An acylphosphatase from Gammaproteobacteria poses a mixed chemical problem. Its site combines loop backbone, a serine hydroxyl and a charged arginine with nonpolar surface, including the phenylalanine that ends the chain. Any polar group that a binder covers gives up water and needs a new partner.

Target sequence: MSRGADSGGSRASEGRVEGRVQGVSFRAAMQAAARRCGAAGWVRNRPDGSVEFLVQGDAAAVQAMLDWARRGPPGASVDAFNARETDPSPGLTDFEVRF

Starting minibinder, 94 residues: SLLKEFKKLMEKMIKNKNYEEKDVKKVVKLMKKLLKEGKKDPKIFEKFLKIIENLLKYLSGRPLLRDDIQDVFVMLGEEKEFNEMEKRIEEENQ

Here is the predicted structure of the unmutated complex.
């Protein structure tokens, strides 16, 4: 395995939020939060009205992002939150809004 | 120009009444470029906003692309302009 850009201590969590979470700039706000926390990953809208994401980084950054996602941006109402730990993706260095 | 390219894309998407994921990605890419250019040139900015406003009127009742447009405006610090645009559209529909 290459000694890559990823640290050996990276953690990753994937998750989904439900509620009034689309049409409230959730994706843009999450990217800004990720950049403040130093987290990488991505966020996208799903056809069923939920928002799906992956957050990756050190344990503190991942936890901060999960805590943020439970609250959502102003205007959002998060009715359900689900997240689980998953394997980090090598080479993931930015937080992407997926369209 | 970017503005002419964007206008052509919008007219094609409106005329065809269908758009694919690749079309959404191209729209987003051009919007990001035009919003950045518009910060330097108010004339380009105003023309771009008129094109976007017309698209949003067309998308009324078809919400799929609207959320993507909103997020691009917010990502680039233009949330106020997007909100004013939607307010005008809502007033016209009353």
């Amino acid at each position: 395995m290459s000694r890559g850009a990823d640290s050996g201590g990276s953690r990753a969590s994937e998750g989904r939020v439900e509620g009034r979470v689309q049409g409230v700039s959730f994706r843009a706000a999450m990217q800004a939060a990720a950049r403040r926390c130093g987290a990488a990953g991505w966020v996208r809208n799903r056809p069923d009205g939920s928002v799906e994401f992956l957050v990756q980084g050190d344990a503190a950054a991942v936890q901060a992002m999960l805590d943020w996602a439970r609250r959502g941006p102003p205007g959002a109402s998060v009715d359900a939150f689900n997240a689980r730990e998953t394997d980090p993706s090598p080479g993931l260095t930015d937080f992407e809004v997926r369209f | 120009s970017l503005l002419k390219e964007f206008k052509k894309l919008m007219e094609k998407m409106i005329k065809n009444k269908n758009y694919e994921e690749k079309d959404v990605k191209k729209v987003v890419k051009l919007m990001k470029k035009l919003l950045k250019e518009g910060k330097k040139d108010p004339k380009i900015f105003e023309k771009f906003l008129k094109i976007i406003e017309n698209l949003l009127k067309y998308l009324s009742g078809r919400p799929l692309l609207r959320d993507d447009i909103q997020d691009v405006f917010v990502m680039l610090g233009e949330e106020k302009e997007f909100n004013e645009m939607e307010k005008r559209i809502e007033e016209e529909n009353q």

Every structure and binding outcome here comes from computation, not experiment. Each step is compared with the reference, the best design so far, which is initially the starting sequence. All substitutions are in the binder.

## Step 1: Asp68 and Asp71

Q: In the binder's helix 4, both aspartates form salt bridges with target Arg27. Asp68 also rests on target Phe99, while Asp71 packs against Arg27 and Ala28 and hydrogen-bonds to the latter's backbone. Is D68E with D71Q predicted to be enhancing, neutral or detrimental?

A: Strongly detrimental, and no reliable pose emerges. Longer side chains and a lost charge may disturb the pairing with Arg27, but the substitutions cannot be judged separately.

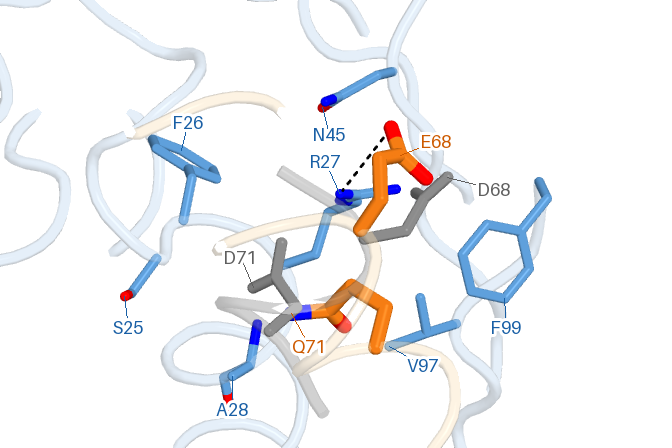
D68E and D71Q near target Arg27, Ala28 and Phe99, with old side chains gray, new ones orange and target residues blue. Only one of the repeated predictions is pictured each time, with dashes for its possible hydrogen bonds; the text follows the consensus of the predictions, so the two can differ.

## Step 2: Arg66 and Asp68

Q: Binder Arg66 grazes target Gly23, and Asp68 pairs with target Arg27. Should we expect R66L with D68A to leave binding intact or change it?

A: Change it, much for the worse, with no dependable placement. Either lost charge could be responsible.

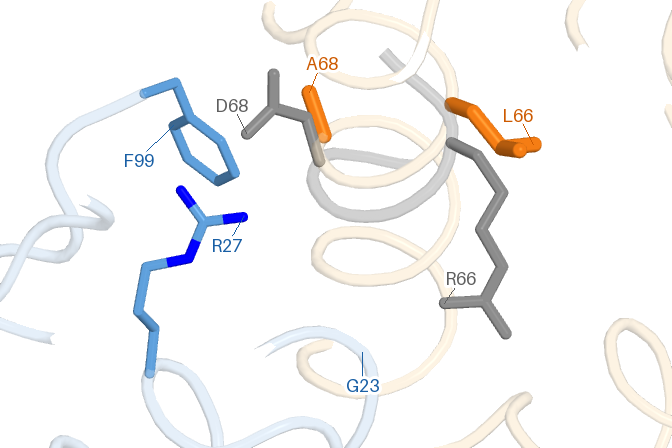
R66L and D68A laid onto the earlier pose, with target Gly23, Arg27 and Phe99.

## Step 3: Leu65

Q: Binder Leu65, in helix 4, has no stable contact with the target. Would L65M be worth keeping?

A: No, predicted binding declines sharply and the pose becomes uncertain. Interface contacts do not explain this; perhaps leucine supports the binder's own fold.

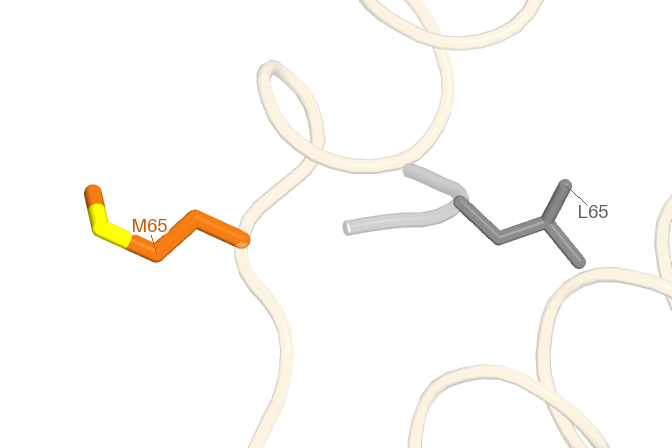
L65M laid onto the earlier pose, with no target residue close enough to draw.

## Step 4: Gln70

Q: Binder Gln70 hydrogen-bonds to target Ser25. Is the Q70R variant predicted to bind better or worse?

A: Worse, and its placement is unreliable. Arginine's longer, donor-only side chain may fit here less well than an amide.

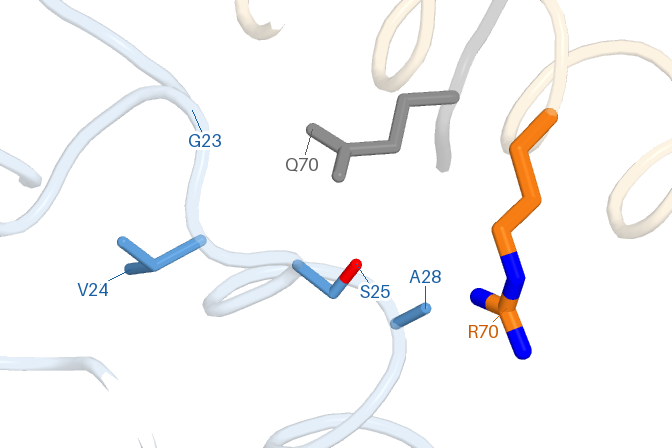
Q70R beside target Gly23, Val24, Ser25 and Ala28.

## Step 5: Asp67

Q: Binder Asp67 hydrogen-bonds through its backbone to target Arg27. What does D67V do to predicted binding?

A: It weakens it greatly, leaving no trustworthy pose. Valine retains the backbone atoms, but its branching may distort the helix, and it removes a negative charge near Arg27.

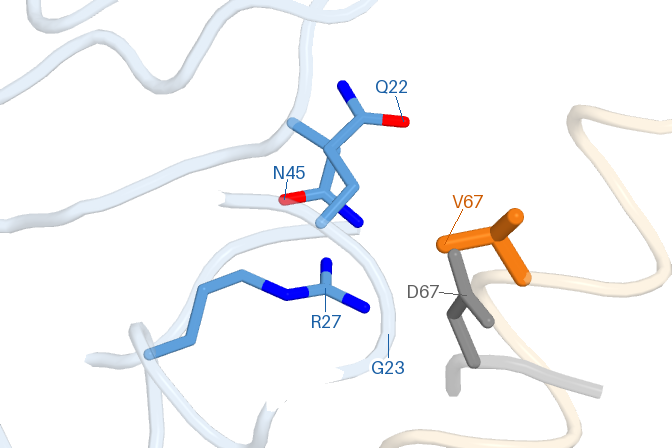
D67V with target Gln22, Gly23, Arg27 and Asn45.

## Step 6: Arg66 and Asp68

Q: These binder residues respectively brush target Gly23 and bridge to target Arg27. How would you classify the predicted effect of R66L with D68E?

A: Strongly detrimental, with no settled pose. Keeping the charge at 68 does not rescue a variant carrying Leu66.

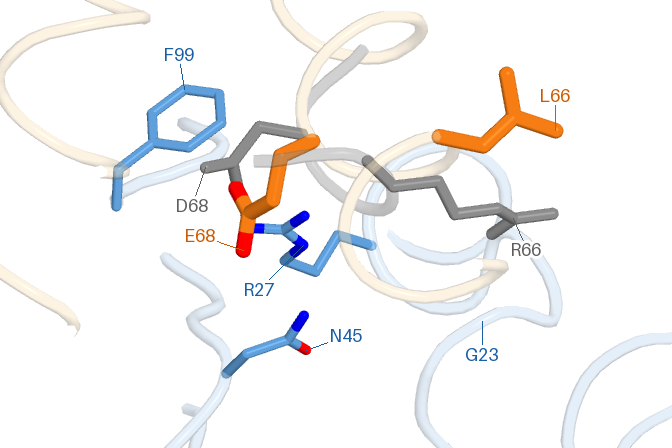
R66L and D68E with target Gly23, Arg27, Asn45 and Phe99.

## Step 7: Lys32 and Arg66

Q: Binder Lys32, in helix 2, lightly touches target Phe99, as Arg66 does target Gly23. Should we expect K32R with R66W to change binding?

A: Yes, much for the worse, and the complex cannot be placed reliably. Tryptophan is the more drastic replacement, but neither substitution is isolated.

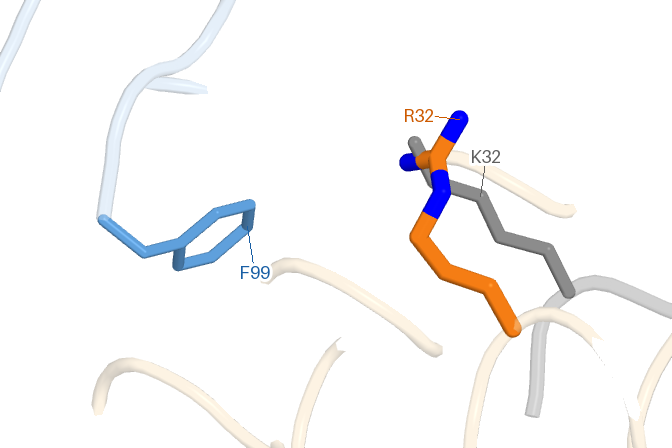
K32R beside target Phe99.

## Step 8: Met75

Q: Binder Met75, in helix 4, lies against target Ala28 and Val97. If M75Q were adopted, would it help?

A: No, modelled binding falls steeply, without a credible pose. An amide probably loses its water against this nonpolar patch and gains little in return.

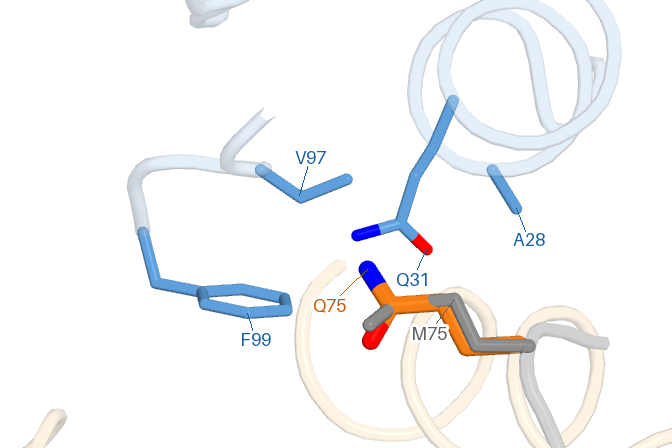
M75Q laid onto the earlier pose, with target Ala28, Gln31, Val97 and Phe99.

## Step 9: Val74

Q: Binder Val74, in helix 4, presses on target Ser25 and Ala28. Would you order V74A, judging by predicted binding?

A: Yes, it is far better and becomes the reference. Ala74 only skims those residues. Binder Gln70 now packs against target Gly23 and hydrogen-bonds to its backbone, while binder Asp71 trades packing on Ala28 for Ser25. Removing bulk probably lets the helix seat its polar groups better.

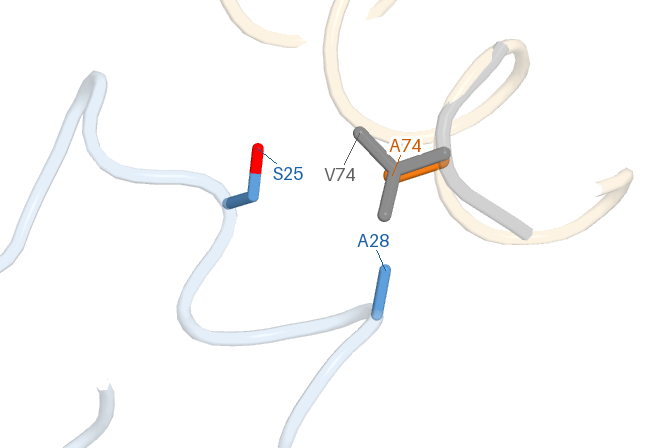
V74A facing target Ser25 and Ala28.

## Step 10: Gly61

Q: Binder Gly61 sits in a loop, without lasting target contact. What does G61K do?

A: Nothing notable; predicted binding holds steady, and the reference stays. Lys61 finds no partner either, probably facing solvent, though binder Val24 now meets target Phe99.

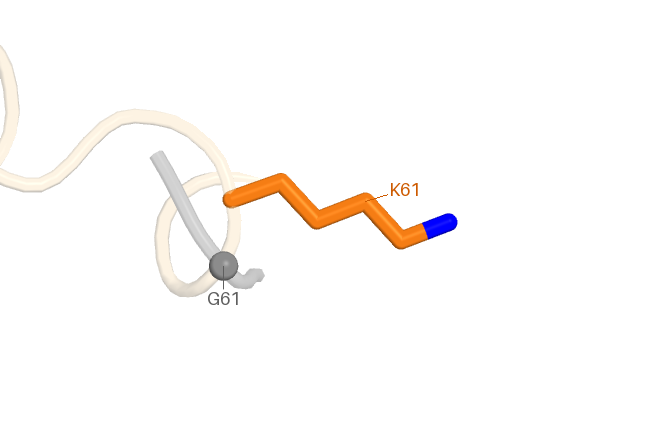
G61K, with no target residue near enough to draw.

## Step 11: Leu64 and Asp68

Q: Binder Leu64, in helix 4, makes no steady target contact; Asp68 engages target Arg27 and Phe99. Is L64Q with D68N enhancing, neutral or detrimental in the prediction?

A: Enhancing, and both join V74A in the reference. Gln64 brushes target Pro47. Asn68 still packs on Phe99 and replaces the salt bridge with a hydrogen bond to Arg27. A neutral amide may be easier to bury beside an aromatic ring, but either substitution could supply the gain.

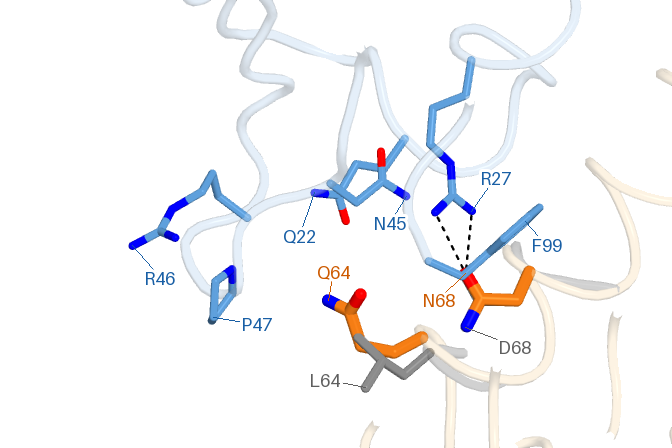
L64Q and D68N with target residues including Arg27, Pro47 and Phe99.

## Step 12: Glu21 and Val28

Q: In helix 2, binder Glu21 just reaches target Phe99 and binder Val28 packs against it. Should we expect E21Y with V28Y to alter binding?

A: No, it stays about the same, and neither is kept. Tyr21 hydrogen-bonds to target Glu96 and packs on Arg98 and Phe99, while Tyr28 loses steady contact. Gain and loss may cancel.

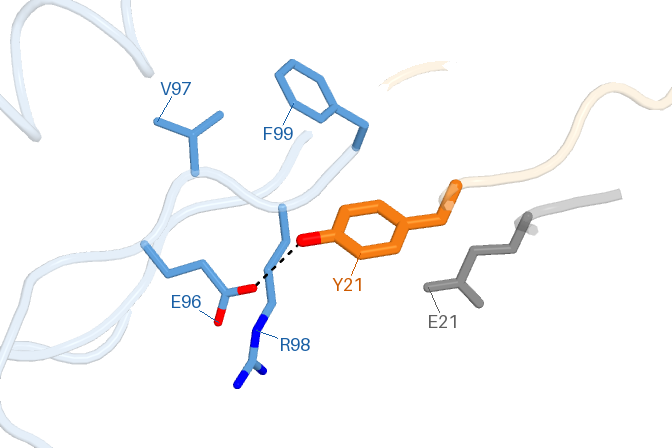
E21Y with target Glu96, Val97, Arg98 and Phe99.

## Step 13: Arg66

Q: Binder Arg66 makes only glancing contact with target Gly23. Would R66L alone be worth keeping?

A: No, predicted binding declines sharply. Leu66 has no stable target contact. Binder Asp67 gains contacts with target Gln22 and Asn45, but Asp71 loses a hydrogen bond to the target's Arg27 backbone. Arginine may help align the helix, and its loss could have contributed to the earlier paired results.

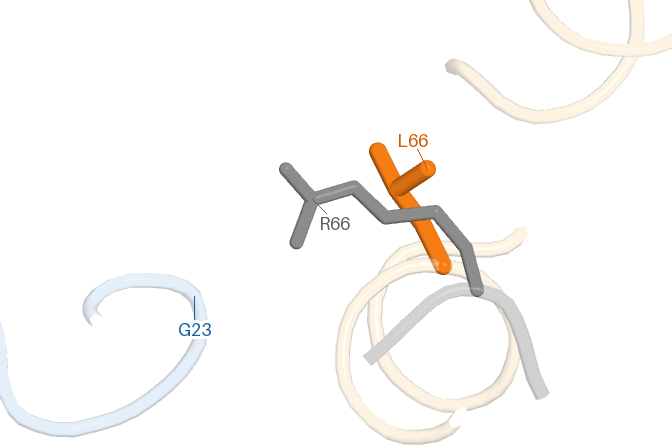
R66L near target Gly23.

## Step 14: Ala74

Q: Binder Ala74 skims target Ser25 and Ala28. Is A74S expected to bind better or worse?

A: Far worse. The pose shifts, leaving Ser74 brushing target Ala28, Gln31 and Arg35. New contacts form along target residues 23 to 25, but binder Asp67 loses its backbone bond to Arg27, Gln70 its bond to Gly23, and Asp71 its packing on Ser25. Smallness seems insufficient: a hydroxyl may be costly to bury, and serine favors helices less than alanine.

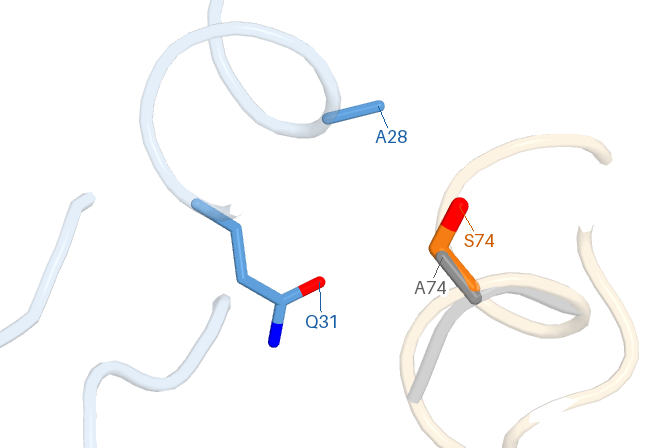
A74S with target Ala28 and Gln31, the old binder laid onto the new pose.

## Step 15: Lys25

Q: Binder Lys25, in helix 2, has no consistent target partner. What does K25Q do to predicted binding?

A: It strengthens it, and K25Q enters the reference. Gln25 hydrogen-bonds to the backbone of target Phe99. The shorter amide probably holds that geometry more readily than flexible lysine.

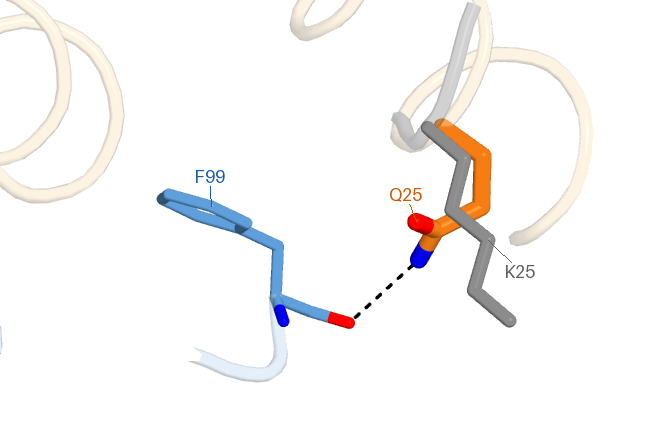
K25Q beside target Phe99.

## Step 16: Ala74

Q: Binder Ala74 sits lightly against target Ser25 and Ala28. How would you classify the predicted effect of A74L?

A: Strongly detrimental. Leu74 packs on Ala28, and binder Asp71 gains contact with target Phe99 but loses its packing on Ser25 and its bonds to the Arg27 and Ala28 backbone. Like valine, leucine seems too bulky for the helix to seat well.

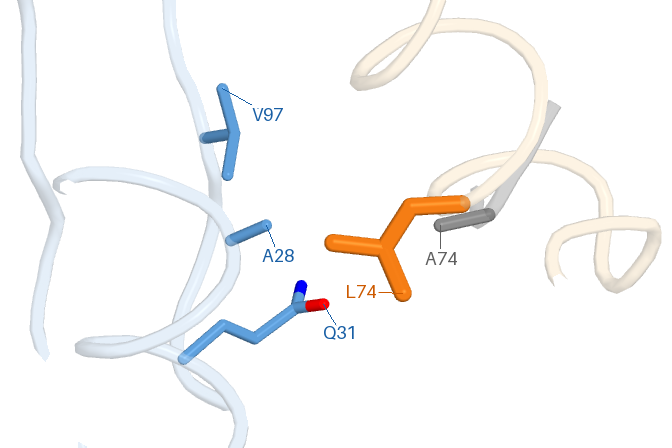
A74L with target Ala28, Gln31 and Val97, the old binder laid onto the new pose.

## Step 17: Val72

Q: Binder Val72, in helix 4, rests on target Phe99. Should we expect V72I to leave binding intact?

A: No, it changes for the worse. Ile72 still packs on Phe99, but binder Glu21, now also packing there, replaces Gln25 as its backbone partner. The extra carbon may nudge this terminal residue out of position.

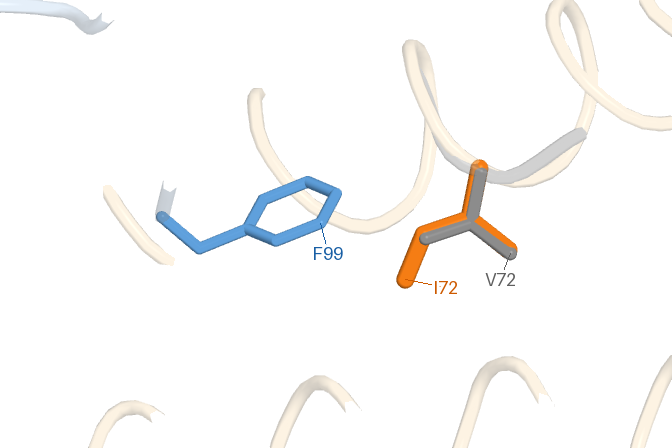
V72I against target Phe99.

## What the target asks for

The best design carries K25Q, L64Q, D68N and V74A. It is predicted to bind far better than the start, with a confidently modelled interface.

Final sequence: SLLKEFKKLMEKMIKNKNYEEKDVQKVVKLMKKLLKEGKKDPKIFEKFLKIIENLLKYLSGRPQLRDNIQDVFAMLGEEKEFNEMEKRIEEENQ

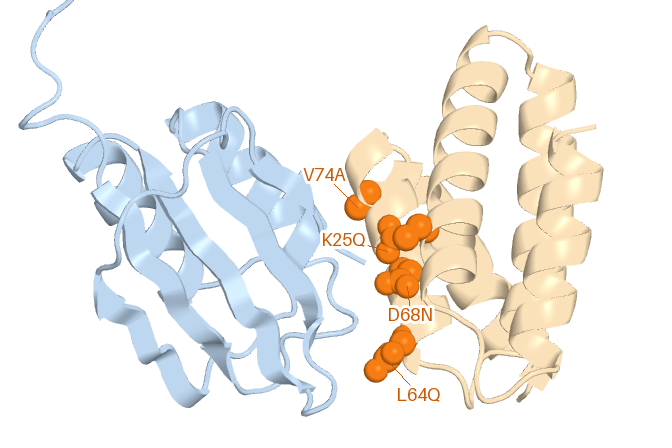
The final complex, with the target pale blue, the binder pale orange and side chains that differ from the start as orange spheres.

The predictions favor a polar face on helix 4. Binder Asp71 forms a salt bridge with target Arg27 and bonds to the Arg27 and Ala28 backbone, while Asn68 and the Asp67 backbone also engage Arg27. Binder Arg66 and Gln70 bond to the target's Gly23 backbone, and Gln70 and Glu79 to Ser25. Position 74 does best small and nonpolar, apparently leaving room for this network.

Around target Phe99, the predictions favor modest nonpolar side chains, binder Val24, Val28, Val72 and Met75, with Gln25 supplying a backbone hydrogen bond. Met75 also covers target Ala28 and Val97.

They disfavor bulk or a hydroxyl at binder position 74, isoleucine at 72, glutamine at 75, arginine at 70, valine at 67, leucine at 66 and methionine at 65, even though those last two positions begin with little or no target contact.